# Remodelling a Two-Helix Face Against Isopentenyl-Diphosphate Delta-Isomerase

The target was a bacterial isopentenyl-diphosphate delta-isomerase, an enzyme that interconverts the two five-carbon building blocks of isoprenoids. The binder was a 65-residue minibinder.

Target sequence: MVLLVNKNDEPQGFYDKFKAHREVKLHRAFSILIFNKKGQLLLQQRSKYKLIAPYLWSNTCCSHPLQGGLIGVIKEAQERLQEEMGFTCPLKLAFKFQYKVQYGYFFENEVDYVLIGKYEKNPKPNKKEALSWKWVNISALKEDIKQNPEKYTYWLKLILQNNAFKVA

Starting binder sequence: MTVKELIRLYLESGYNAKVFKRLLKASGFSEEQKSALEFVAEEAKDRGATDVDEVYMVYEVMMKN

Predicted complex (target, then binder):
């Protein structure tokens, strides 16, 4: 299931996840960005078992929340972070944005909650979800995306280019 | 019939769409499972996948996400 929303991010009801992605329905998502004290961002390398963007480098974690309010979205995101990356931490909303992208037959049309947290230790990812991880400097990351855009997920590029984005 | 058995038969058929449709219809799977398997079948064909366990893991990860 996903939570459908209108363009004002108002809940419109639950819908089958796979139909929503085939029918290009606008639904809620979150993207987690974890920073360390040096201001480095934790990236994951998506597993070969991911339907979408296998092997590509992406932000720390993302998924589709079902909660209607921000507190619930943050709680779901913290739980998902634990499941996928082997740790959790307090998260806060940095900004929201809407985007569309197509990967093969799968369409993302999302109001994406960009959630930021701090963590200093290395993750212990679930290898079914993430193959690898690394801490990166934001300026070096932006340069590498510019030179090697095919290595990174589309939404990571959009997040870093957003005027509301700040290094935490 | 299990999801893994459906995947095996589909791969053995050489990604045959008619075989896949018949397997889904006969499966008794939920509508969510059928919708997920449509994506998995398309992706398996595009990747040229031959390993049943790898394709099944794509399905499992997809159902969790």
């Amino acid at each position: 299931m996903v939570l459908l929303v209108n363009k004002n991010d108002e809940p419109q009801g639950f819908y089958d996840k796979f139909k929503a992605h085939r029918e290009v329905k606008l639904h809620r998502a979150f993207s987690i960005l974890i920073f360390n004290k040096k201001g480095q961002l934790l990236l994951q390398q998506r597993s070969k078992y991911k339907l979408i963007a296998p092997y590509l480098w992406s932000n720390t974690c993302c998924s589709h929340p079902l909660q209607g309010g921000l507190i619930g979205v943050i709680k779901e995101a913290q739980e998902r972070l634990q499941e996928e990356m082997g740790f959790t931490c307090p998260l806060k909303l940095a900004f929201k944005f809407q985007y569309k992208v197509q990967y093969g037959y799968f369409f993302e049309n999302e109001v994406d909650y960009v959630l930021i947290g701090k963590y200093e230790k290395n993750p212990k990812p679930n290898k079914k979800e993430a193959l690898s991880w690394k801490w990166v400097n934001i300026s070096a990351l932006k340069e590498d995306i510019k030179q090697n855009p095919e290595k990174y997920t589309y939404w990571l590029k959009l997040i870093l280019q957003n005027n509301a984005f700040k290094v935490a | 019939m299990t999801v893994k058995e459906l995947i095996r038969l589909y791969l053995e058929s050489g990604y045959n769409a008619k075989v896949f449709k018949r397997l889904l219809k006969a499966s008794g799977f939920s509508e969510e499972q059928k919708s997920a398997l449509e994506f998995v079948a398309e992706e398996a064909k595009d990747r040229g996948a031959t390993d049943v366990d790898e394709v099944y893991m794509v399905y499992e990860v997809m159902m969790k996400n």

All structures and outcomes described here were computed; nothing was measured, and real binding remains unknown.

The modelled site on the target combined a helical stretch around Lys17, Phe18 and Arg22, a loop running from Lys48 to Pro54, and the neighbouring Tyr105 and Phe106. It was thus a greasy, aromatic surface edged with positive charge. The binder met it with its third and fourth helices. On helix 3, Phe39 sat among the target's Phe18, Arg22, Leu51, Tyr105 and Phe106, with Glu42 and Arg47 further along. Helix 4 ran over the target's Tyr49 and Leu51 to the binder's C-terminus, near the target's Lys17.

Each step below introduced one or two substitutions into the reference, meaning the best design up to that point.

## Step 1: Glu32→Met/Val58→Ile

Glu32, on helix 3, lay against the target's Phe18 but close to Asp16, which carries the same negative charge. Val58, on helix 4, packed against the target's Tyr49 and Leu51. The Glu32→Met/Val58→Ile change was predicted to help binding, and both substitutions were carried forward. Met32 now touched the target's Met1, Asp16 and Phe18, while Ile58 kept its predecessor's contacts. Removing the repulsion from Asp16 probably contributed, though the two changes were not separated. The model also lost a salt bridge between the binder's Glu54 and the target's Lys48.

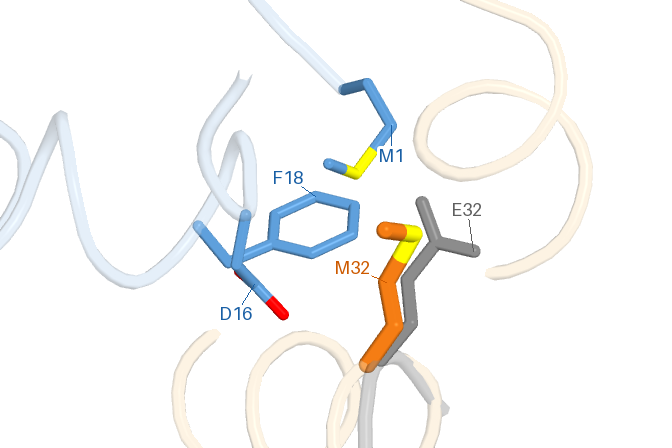
Glu32→Met beside the target's Met1, Asp16 and Phe18, with the old side chain in gray, the new one in orange and the target's residues in blue. The close-ups each come from a single predicted structure, whose polar contacts are dashed; only those that persist from model to model count as bonds in the text.

## Step 2: Met62→Ala

Met62, on helix 4, packed against the target's Phe18 and Leu51, and its backbone hydrogen-bonded to the target's Lys17. The Met62→Ala variant was scored from its model, and the predicted verdict was beneficial; Ala62 joined the reference. The smaller residue kept every one of those contacts, including the backbone bond. A plausible reading is that this close-packed spot had little need of a long side chain.

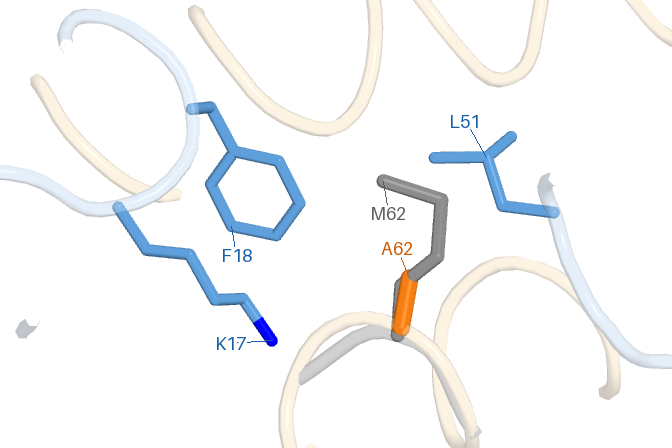
Met62→Ala near the target's Lys17, Phe18 and Leu51.

## Step 3: Glu42→Ile/Ala62→Tyr

Glu42, on helix 3, formed a salt bridge with the target's Arg22 and touched Tyr105. Ala62 held the contacts just described. Glu42→Ile/Ala62→Tyr on the target: a probable large impairment, by prediction, so the reference stood. Ile42 still touched Tyr105 but had no charge to offer Arg22. Tyr62 lost Phe18, and contacts made by the binder's Met32 and Phe39 disappeared as well. Lost charge pairing and added bulk may both have mattered; the pair cannot apportion the damage.

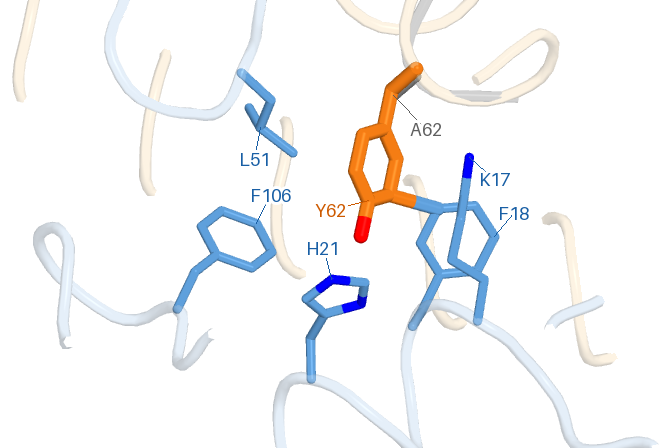
Ala62→Tyr among the target's Lys17, Phe18, His21, Leu51 and Phe106.

## Step 4: Glu42→Lys/Ile58→Met

The same Glu42, paired with the target's Arg22, was changed again, this time together with Ile58, which packed against the target's Tyr49 and Leu51. Summed up in a word, the predicted effect of Glu42→Lys/Ile58→Met was worse, and neither substitution was kept. Met58 preserved both of its contacts. Lys42 kept only Tyr105, and its positive charge could not pair with Arg22, which is the likelier source of the loss. A new hydrogen bond from the binder's Asp46 to the target's Tyr105 did not make up for it.

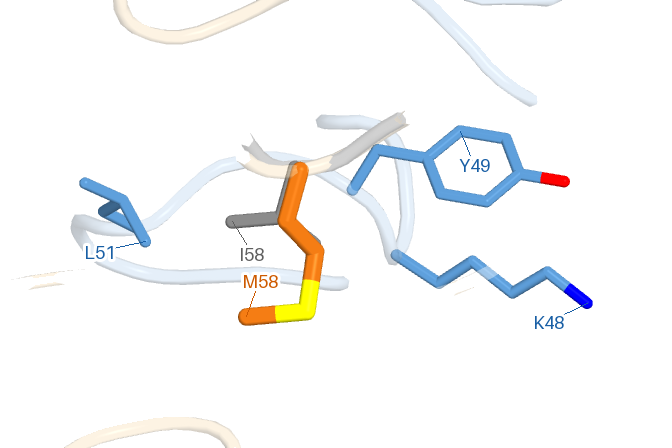
Ile58→Met against the target's Lys48, Tyr49 and Leu51.

## Step 5: Phe39→Arg/Met57→Phe

Phe39 was the most connected side chain on helix 3, touching the target's Phe18, Arg22, Leu51, Tyr105 and Phe106. Met57, on helix 4, packed against the target's Tyr49 and Lys128. Judged against the reference, the predicted effect of Phe39→Arg/Met57→Phe on binding was a large reduction, and the reference was unchanged. Arg39 retained only Leu51 and Phe106, whereas Phe57 kept both of its contacts. Placing a positive charge in a greasy pocket that also holds the target's Arg22 probably accounts for much of the harm.

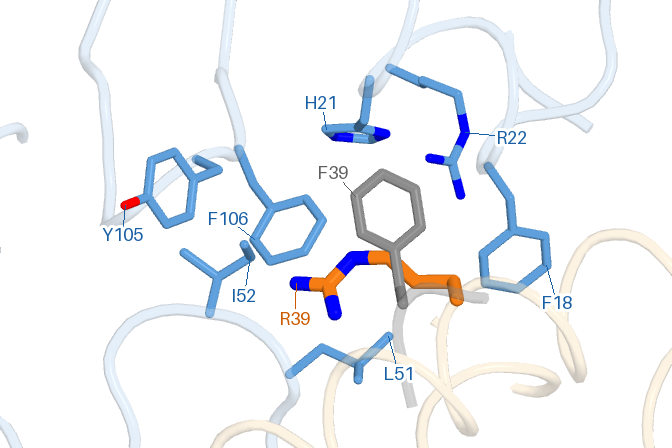
Phe39→Arg among the target's Phe18, His21, Arg22, Leu51, Ile52, Tyr105 and Phe106.

## Step 6: Glu54→Val/Met63→Leu

Glu54, at helix 4, rested on the target's Tyr49, and Met63, near that helix's end, packed against the target's Phe18. The Glu54→Val/Met63→Leu change was predicted to hurt binding and was set aside. Leu63 kept its contact with Phe18, but Val54 scarcely reached Tyr49. The shorter, uncharged side chain may have given up useful contact there, although a contribution from Leu63 cannot be excluded.

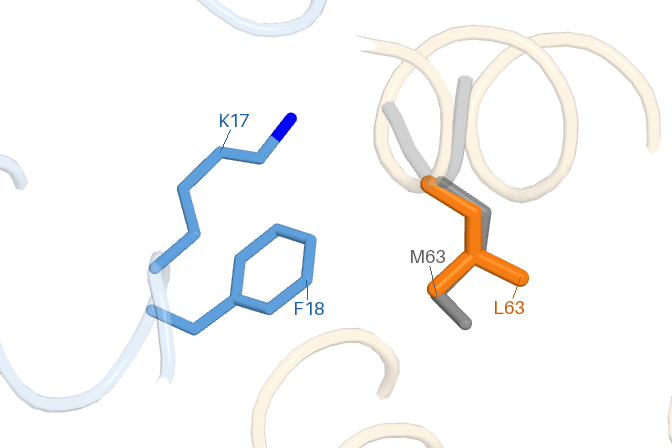
Met63→Leu near the target's Lys17 and Phe18.

## Step 7: Glu43→Ser/Asn65→His

Glu43, on helix 3, packed against the target's Leu51. Asn65, the binder's last residue, hydrogen-bonded to the target's Lys17 through its backbone and to Arg80. The Glu43→Ser/Asn65→His variant was scored from its model, and the predicted verdict was inconsequential; the reference stayed as it was. Ser43 made only marginal contact with Leu51, while His65 packed against Arg80 and hydrogen-bonded to the target's Glu83. Small losses and gains may simply have cancelled.

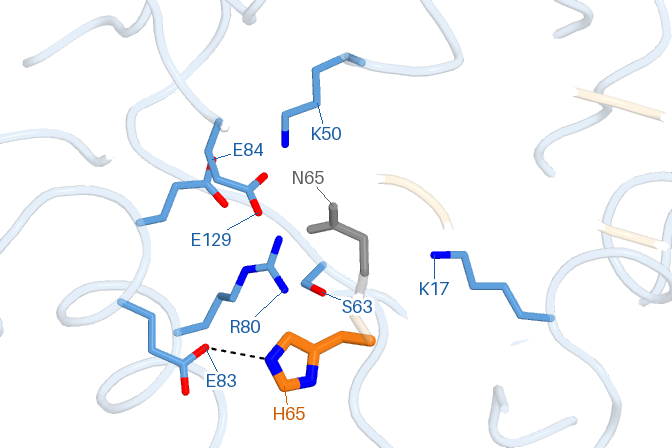
Asn65→His near the target's Lys17, Lys50, Ser63, Arg80, Glu83, Glu84 and Glu129.

## Step 8: Asn65→Lys

Asn65 was then changed alone, starting from the same bonds to the target's Lys17 and Arg80. Asn65→Lys on the target: a probable wash, according to the prediction, and Asn65 was retained. Lys65 packed against Arg80 but lost both hydrogen bonds and sat near the like-charged Arg46 and Lys50 of the target. That this cost nothing overall suggests the chain end contributed little.

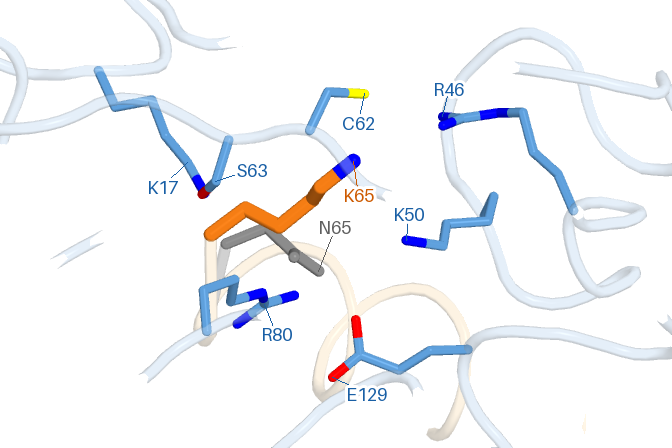
Asn65→Lys near the target's Lys17, Arg46, Lys50, Cys62, Ser63, Arg80 and Glu129.

## Step 9: Phe39→Met/Met57→Glu

Phe39 still filled its pocket of five target residues, and Met57 still lay on the target's Tyr49 and Lys128. In a word, the modelled result of Phe39→Met/Met57→Glu was worse, and the reference held. Glu57 gained a salt bridge with Lys128, yet Met39 lost touch with the target's Arg22 and Tyr105. The flexible, non-aromatic Met was probably a poorer partner for this aromatic pocket, and the new charge pair did not compensate.

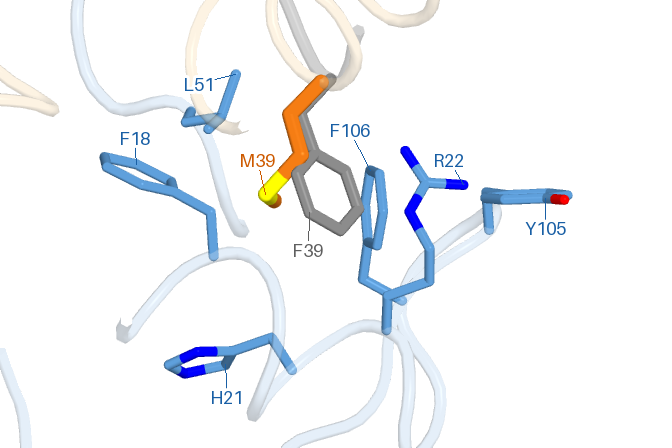
Phe39→Met among the target's Phe18, His21, Arg22, Leu51, Tyr105 and Phe106.

## Step 10: Arg47→Met/Asn65→Glu

Arg47, on helix 3, used its side chain to hydrogen-bond the backbone of the target's Lys48 and Lys50, and packed against Pro54. Asn65 bonded to Lys17 and Arg80 as before. Measured against the reference, the predicted effect of Arg47→Met/Asn65→Glu was a reduction, and neither substitution was adopted. Glu65 formed salt bridges with the target's Arg46 and Lys50, but Met47 had no steady contact at all. Met cannot replace Arg's hydrogen bonds, which likely outweighed the new charge pairs.

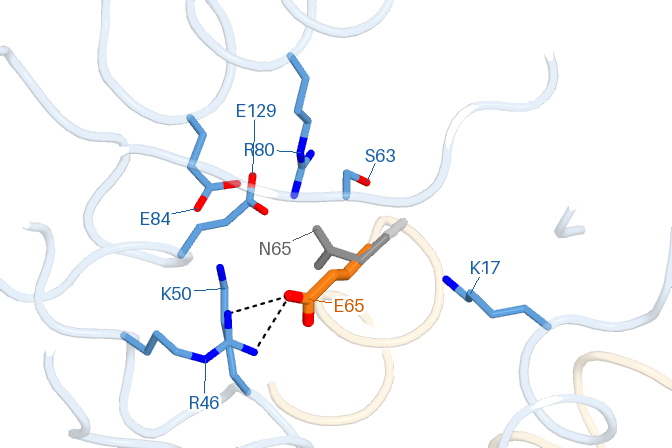
Asn65→Glu near the target's Lys17, Arg46, Lys50, Ser63, Arg80, Glu84 and Glu129.

## Step 11: Phe39→Ile

Here Phe39, with its five target contacts, was changed on its own. The Phe39→Ile change was predicted to hurt binding, so Phe39 stayed. Ile39 kept the target's Phe18, Arg22, Leu51 and Phe106 and lost only Tyr105. Its greasy character was preserved, so the missing aromatic ring is the likely reason.

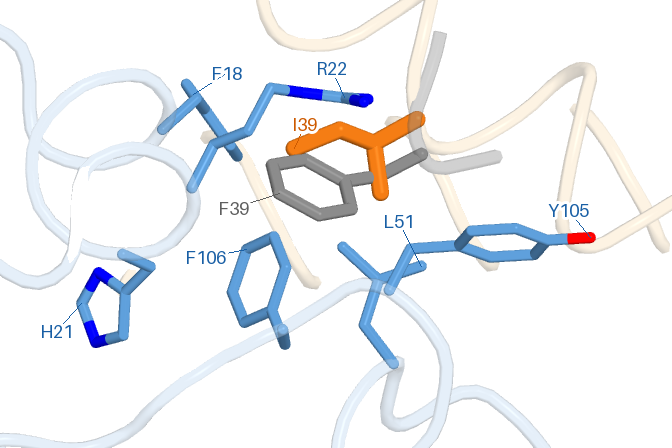
Phe39→Ile among the target's Phe18, His21, Arg22, Leu51, Tyr105 and Phe106.

## Step 12: Phe39→Ile/Arg47→Gly

The same Phe39 substitution was combined with one at Arg47, whose side chain held the backbone of the target's Lys48 and Lys50. The Phe39→Ile/Arg47→Gly variant was scored from its model, and the predicted verdict was strongly detrimental; the reference remained. Ile39 behaved as it had alone, while Gly47, having no side chain, made no steady contact. Because the pair fared worse than Ile39 alone, losing Arg47 probably added its own cost.

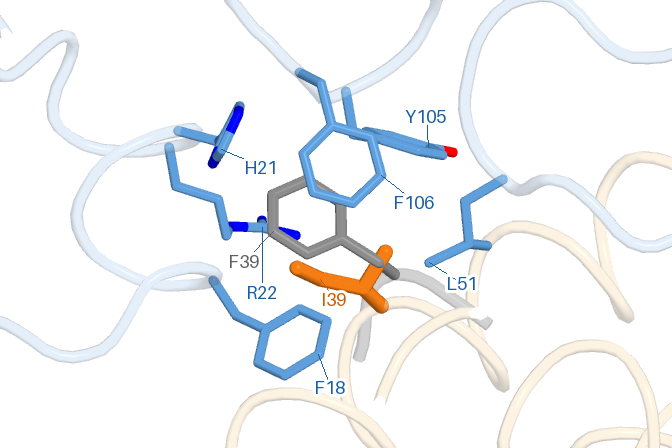
Phe39→Ile, from the pair with Arg47→Gly, beside the target's Phe18, His21, Arg22, Leu51, Tyr105 and Phe106.

## Step 13: Ala62→Leu

Ala62 packed against the target's Phe18 and Leu51, with its backbone bonded to Lys17. Ala62→Leu on the target: a probable impairment, as modelled, and Ala62 was kept. Leu62 showed the same contacts, so these do not explain the result. Its extra bulk may have fitted less comfortably.

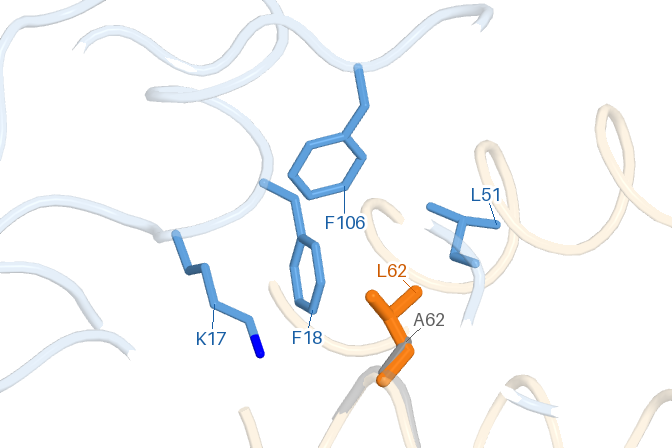
Ala62→Leu near the target's Lys17, Phe18, Leu51 and Phe106.

## Step 14: Ser35→Leu/Glu54→Arg

Ser35, on helix 3, packed against the target's Phe18, and Glu54 rested on the target's Tyr49. In a word, the predicted outcome of Ser35→Leu/Glu54→Arg was worse, and both original residues were retained. Leu35 left Phe18 for the target's Lys19. Arg54 still touched Tyr49 but brought positive charge towards a region containing Lys48, a likely though unisolated drawback.

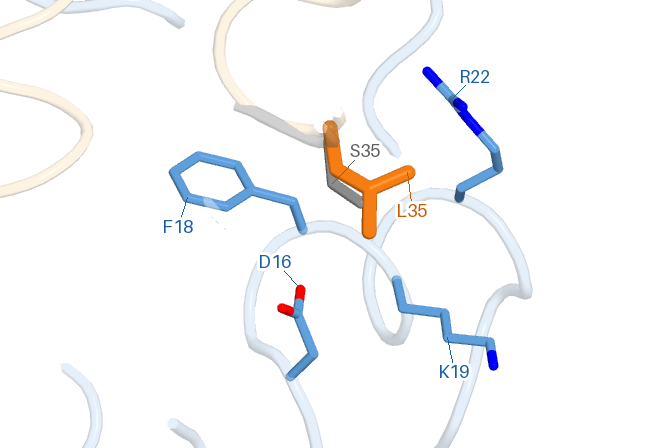
Ser35→Leu near the target's Asp16, Phe18, Lys19 and Arg22.

## Step 15: Phe39→Ile/Met63→Leu

Phe39 was changed once more, alongside Met63, which packed against the target's Phe18. Relative to the reference, the predicted effect of Phe39→Ile/Met63→Leu on binding was a large reduction, and nothing was carried forward. Ile39 lost the target's Arg22 and Tyr105. Leu63 kept Phe18 and gained a backbone hydrogen bond to Lys17. The pair fared worse than Ile39 alone, but these contacts do not clearly show why.

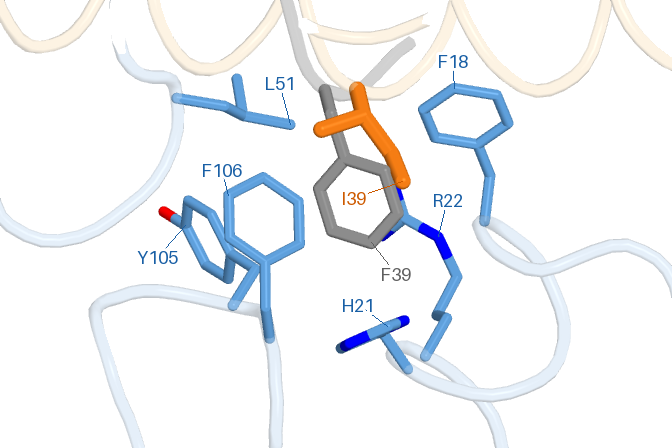
Phe39→Ile, from the pair with Met63→Leu, beside the target's Phe18, His21, Arg22, Leu51, Tyr105 and Phe106.

## Step 16: Glu43→Val/Glu54→Asp

Glu43 packed against the target's Leu51, and Glu54 against the target's Tyr49. The Glu43→Val/Glu54→Asp change was predicted to help binding, and both substitutions entered the reference. Val43 kept its contact with Leu51; Asp54 kept Tyr49 and formed a salt bridge with the target's Lys48. Arg47 also gained a hydrogen bond to the backbone of Leu51. A greasy partner for Leu51 and a charge partner for Lys48 both make sense, but their shares are unknown.

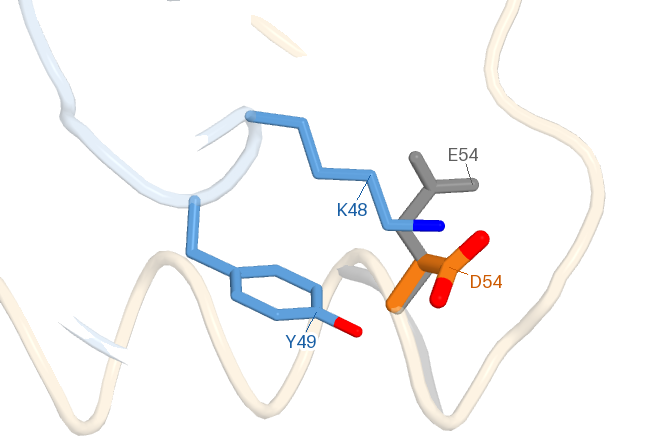
Glu54→Asp beside the target's Lys48 and Tyr49.

## Step 17: Asn65→Ala

In the new reference, Asn65 hydrogen-bonded only to the target's Arg80. The Asn65→Ala variant was scored from its model, and the predicted verdict was inconsequential; Asn65 stayed. Ala65 lost that bond, while its backbone bonded to the target's Lys17. One polar contact may have offset the other.

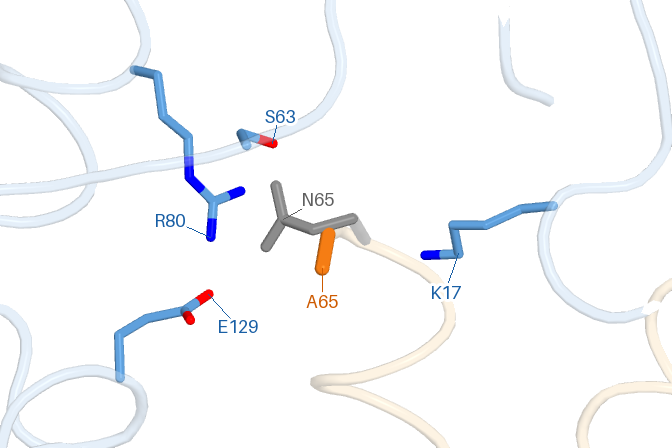
Asn65→Ala near the target's Lys17, Ser63, Arg80 and Glu129.

## Step 18: Arg47→Val

Arg47 now hydrogen-bonded the backbone of the target's Lys48, Lys50 and Leu51 and packed against Pro54. Arg47→Val on the target: a probable impairment, by prediction, and Arg47 was kept. Val47 made no steady contact, and the binder's Val43 lost Leu51 too. A short greasy side chain cannot supply Arg's hydrogen bonds, the probable cause.

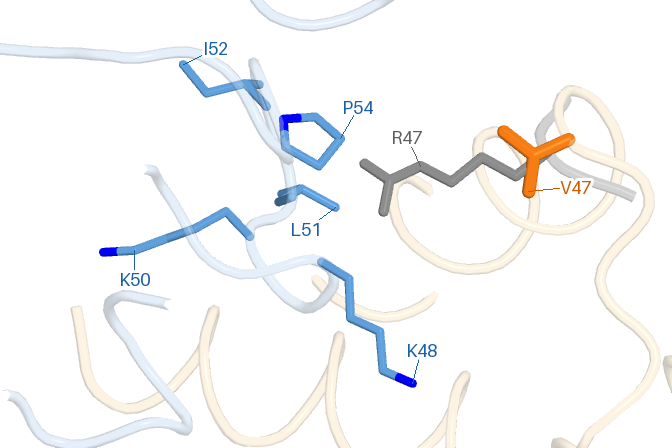
Arg47→Val near the target's Lys48, Lys50, Leu51, Ile52 and Pro54.

## Step 19: Asp54→Glu/Ile58→Tyr

Asp54 held its salt bridge with the target's Lys48 and packed against Tyr49, while Ile58 packed against Tyr49 and Leu51. In a word, the predicted effect of Asp54→Glu/Ile58→Tyr was worse, and the reference was left intact. Glu54 kept Tyr49 but lost the salt bridge; Tyr58 kept Tyr49 but lost Leu51. Either loss could have contributed.

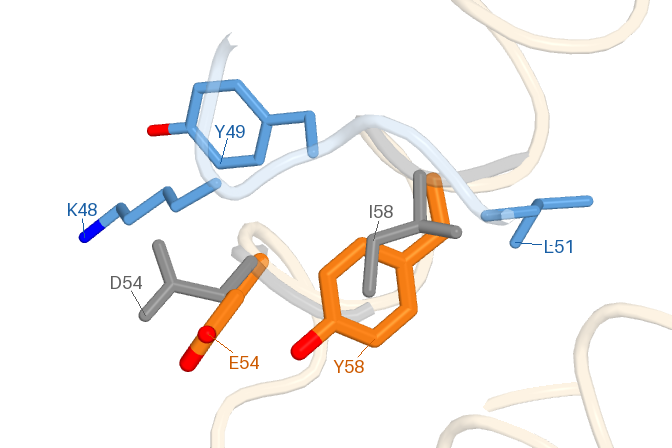
Asp54→Glu and Ile58→Tyr beside the target's Lys48, Tyr49 and Leu51.

## The final design

The best design was the reference from Step 16, carrying Met32, Val43, Asp54, Ile58 and Ala62. It was predicted to bind far better than the starting design.

Final binder sequence: MTVKELIRLYLESGYNAKVFKRLLKASGFSEMQKSALEFVAEVAKDRGATDVDDVYMIYEVAMKN

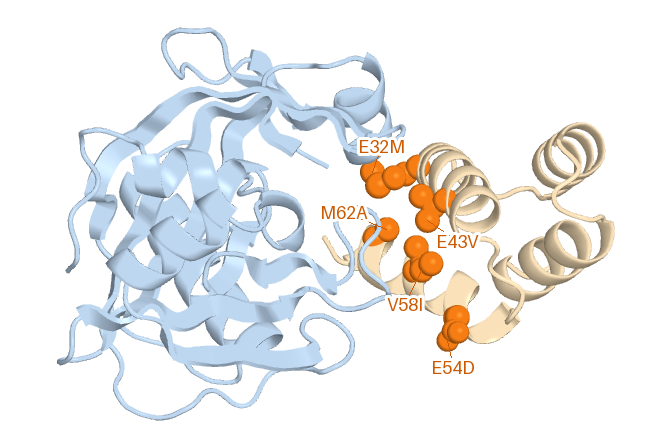
The whole final complex, with the target in pale blue, the binder in pale orange and the side chains that differ from the start as orange spheres.

## What this target wants from a binder

The predictions favor an aromatic anchor at binder position 39, set among the target's Phe18, Arg22, Leu51, Tyr105 and Phe106. Ile was worse there even alone, and Met and Arg appeared only in losing pairs. They also favor Arg at position 47, whose side chain holds the backbone of the target's 48–51 loop: Val alone was worse, and Met and Gly fared poorly in combination.

Position 62 favors a small residue. Ala improved on Met, and Leu was worse than Ala; Tyr failed too, though alongside another change. Acidic residues suit the positively charged rim: Glu42 opposite the target's Arg22, and Asp54 opposite Lys48. This advice is less certain, because every test at those positions came in a pair.

Greasy side chains appear to suit position 32, near the target's Phe18, and positions 43 and 58, near Leu51, again on paired evidence. Position 65 is tolerant: Lys and Ala were each neutral alone. What the predictions advise against is positive charge facing the target's Arg22 or Lys48, bulk at position 62, and trading the anchors at 39 and 47 for new charge pairs at the edge.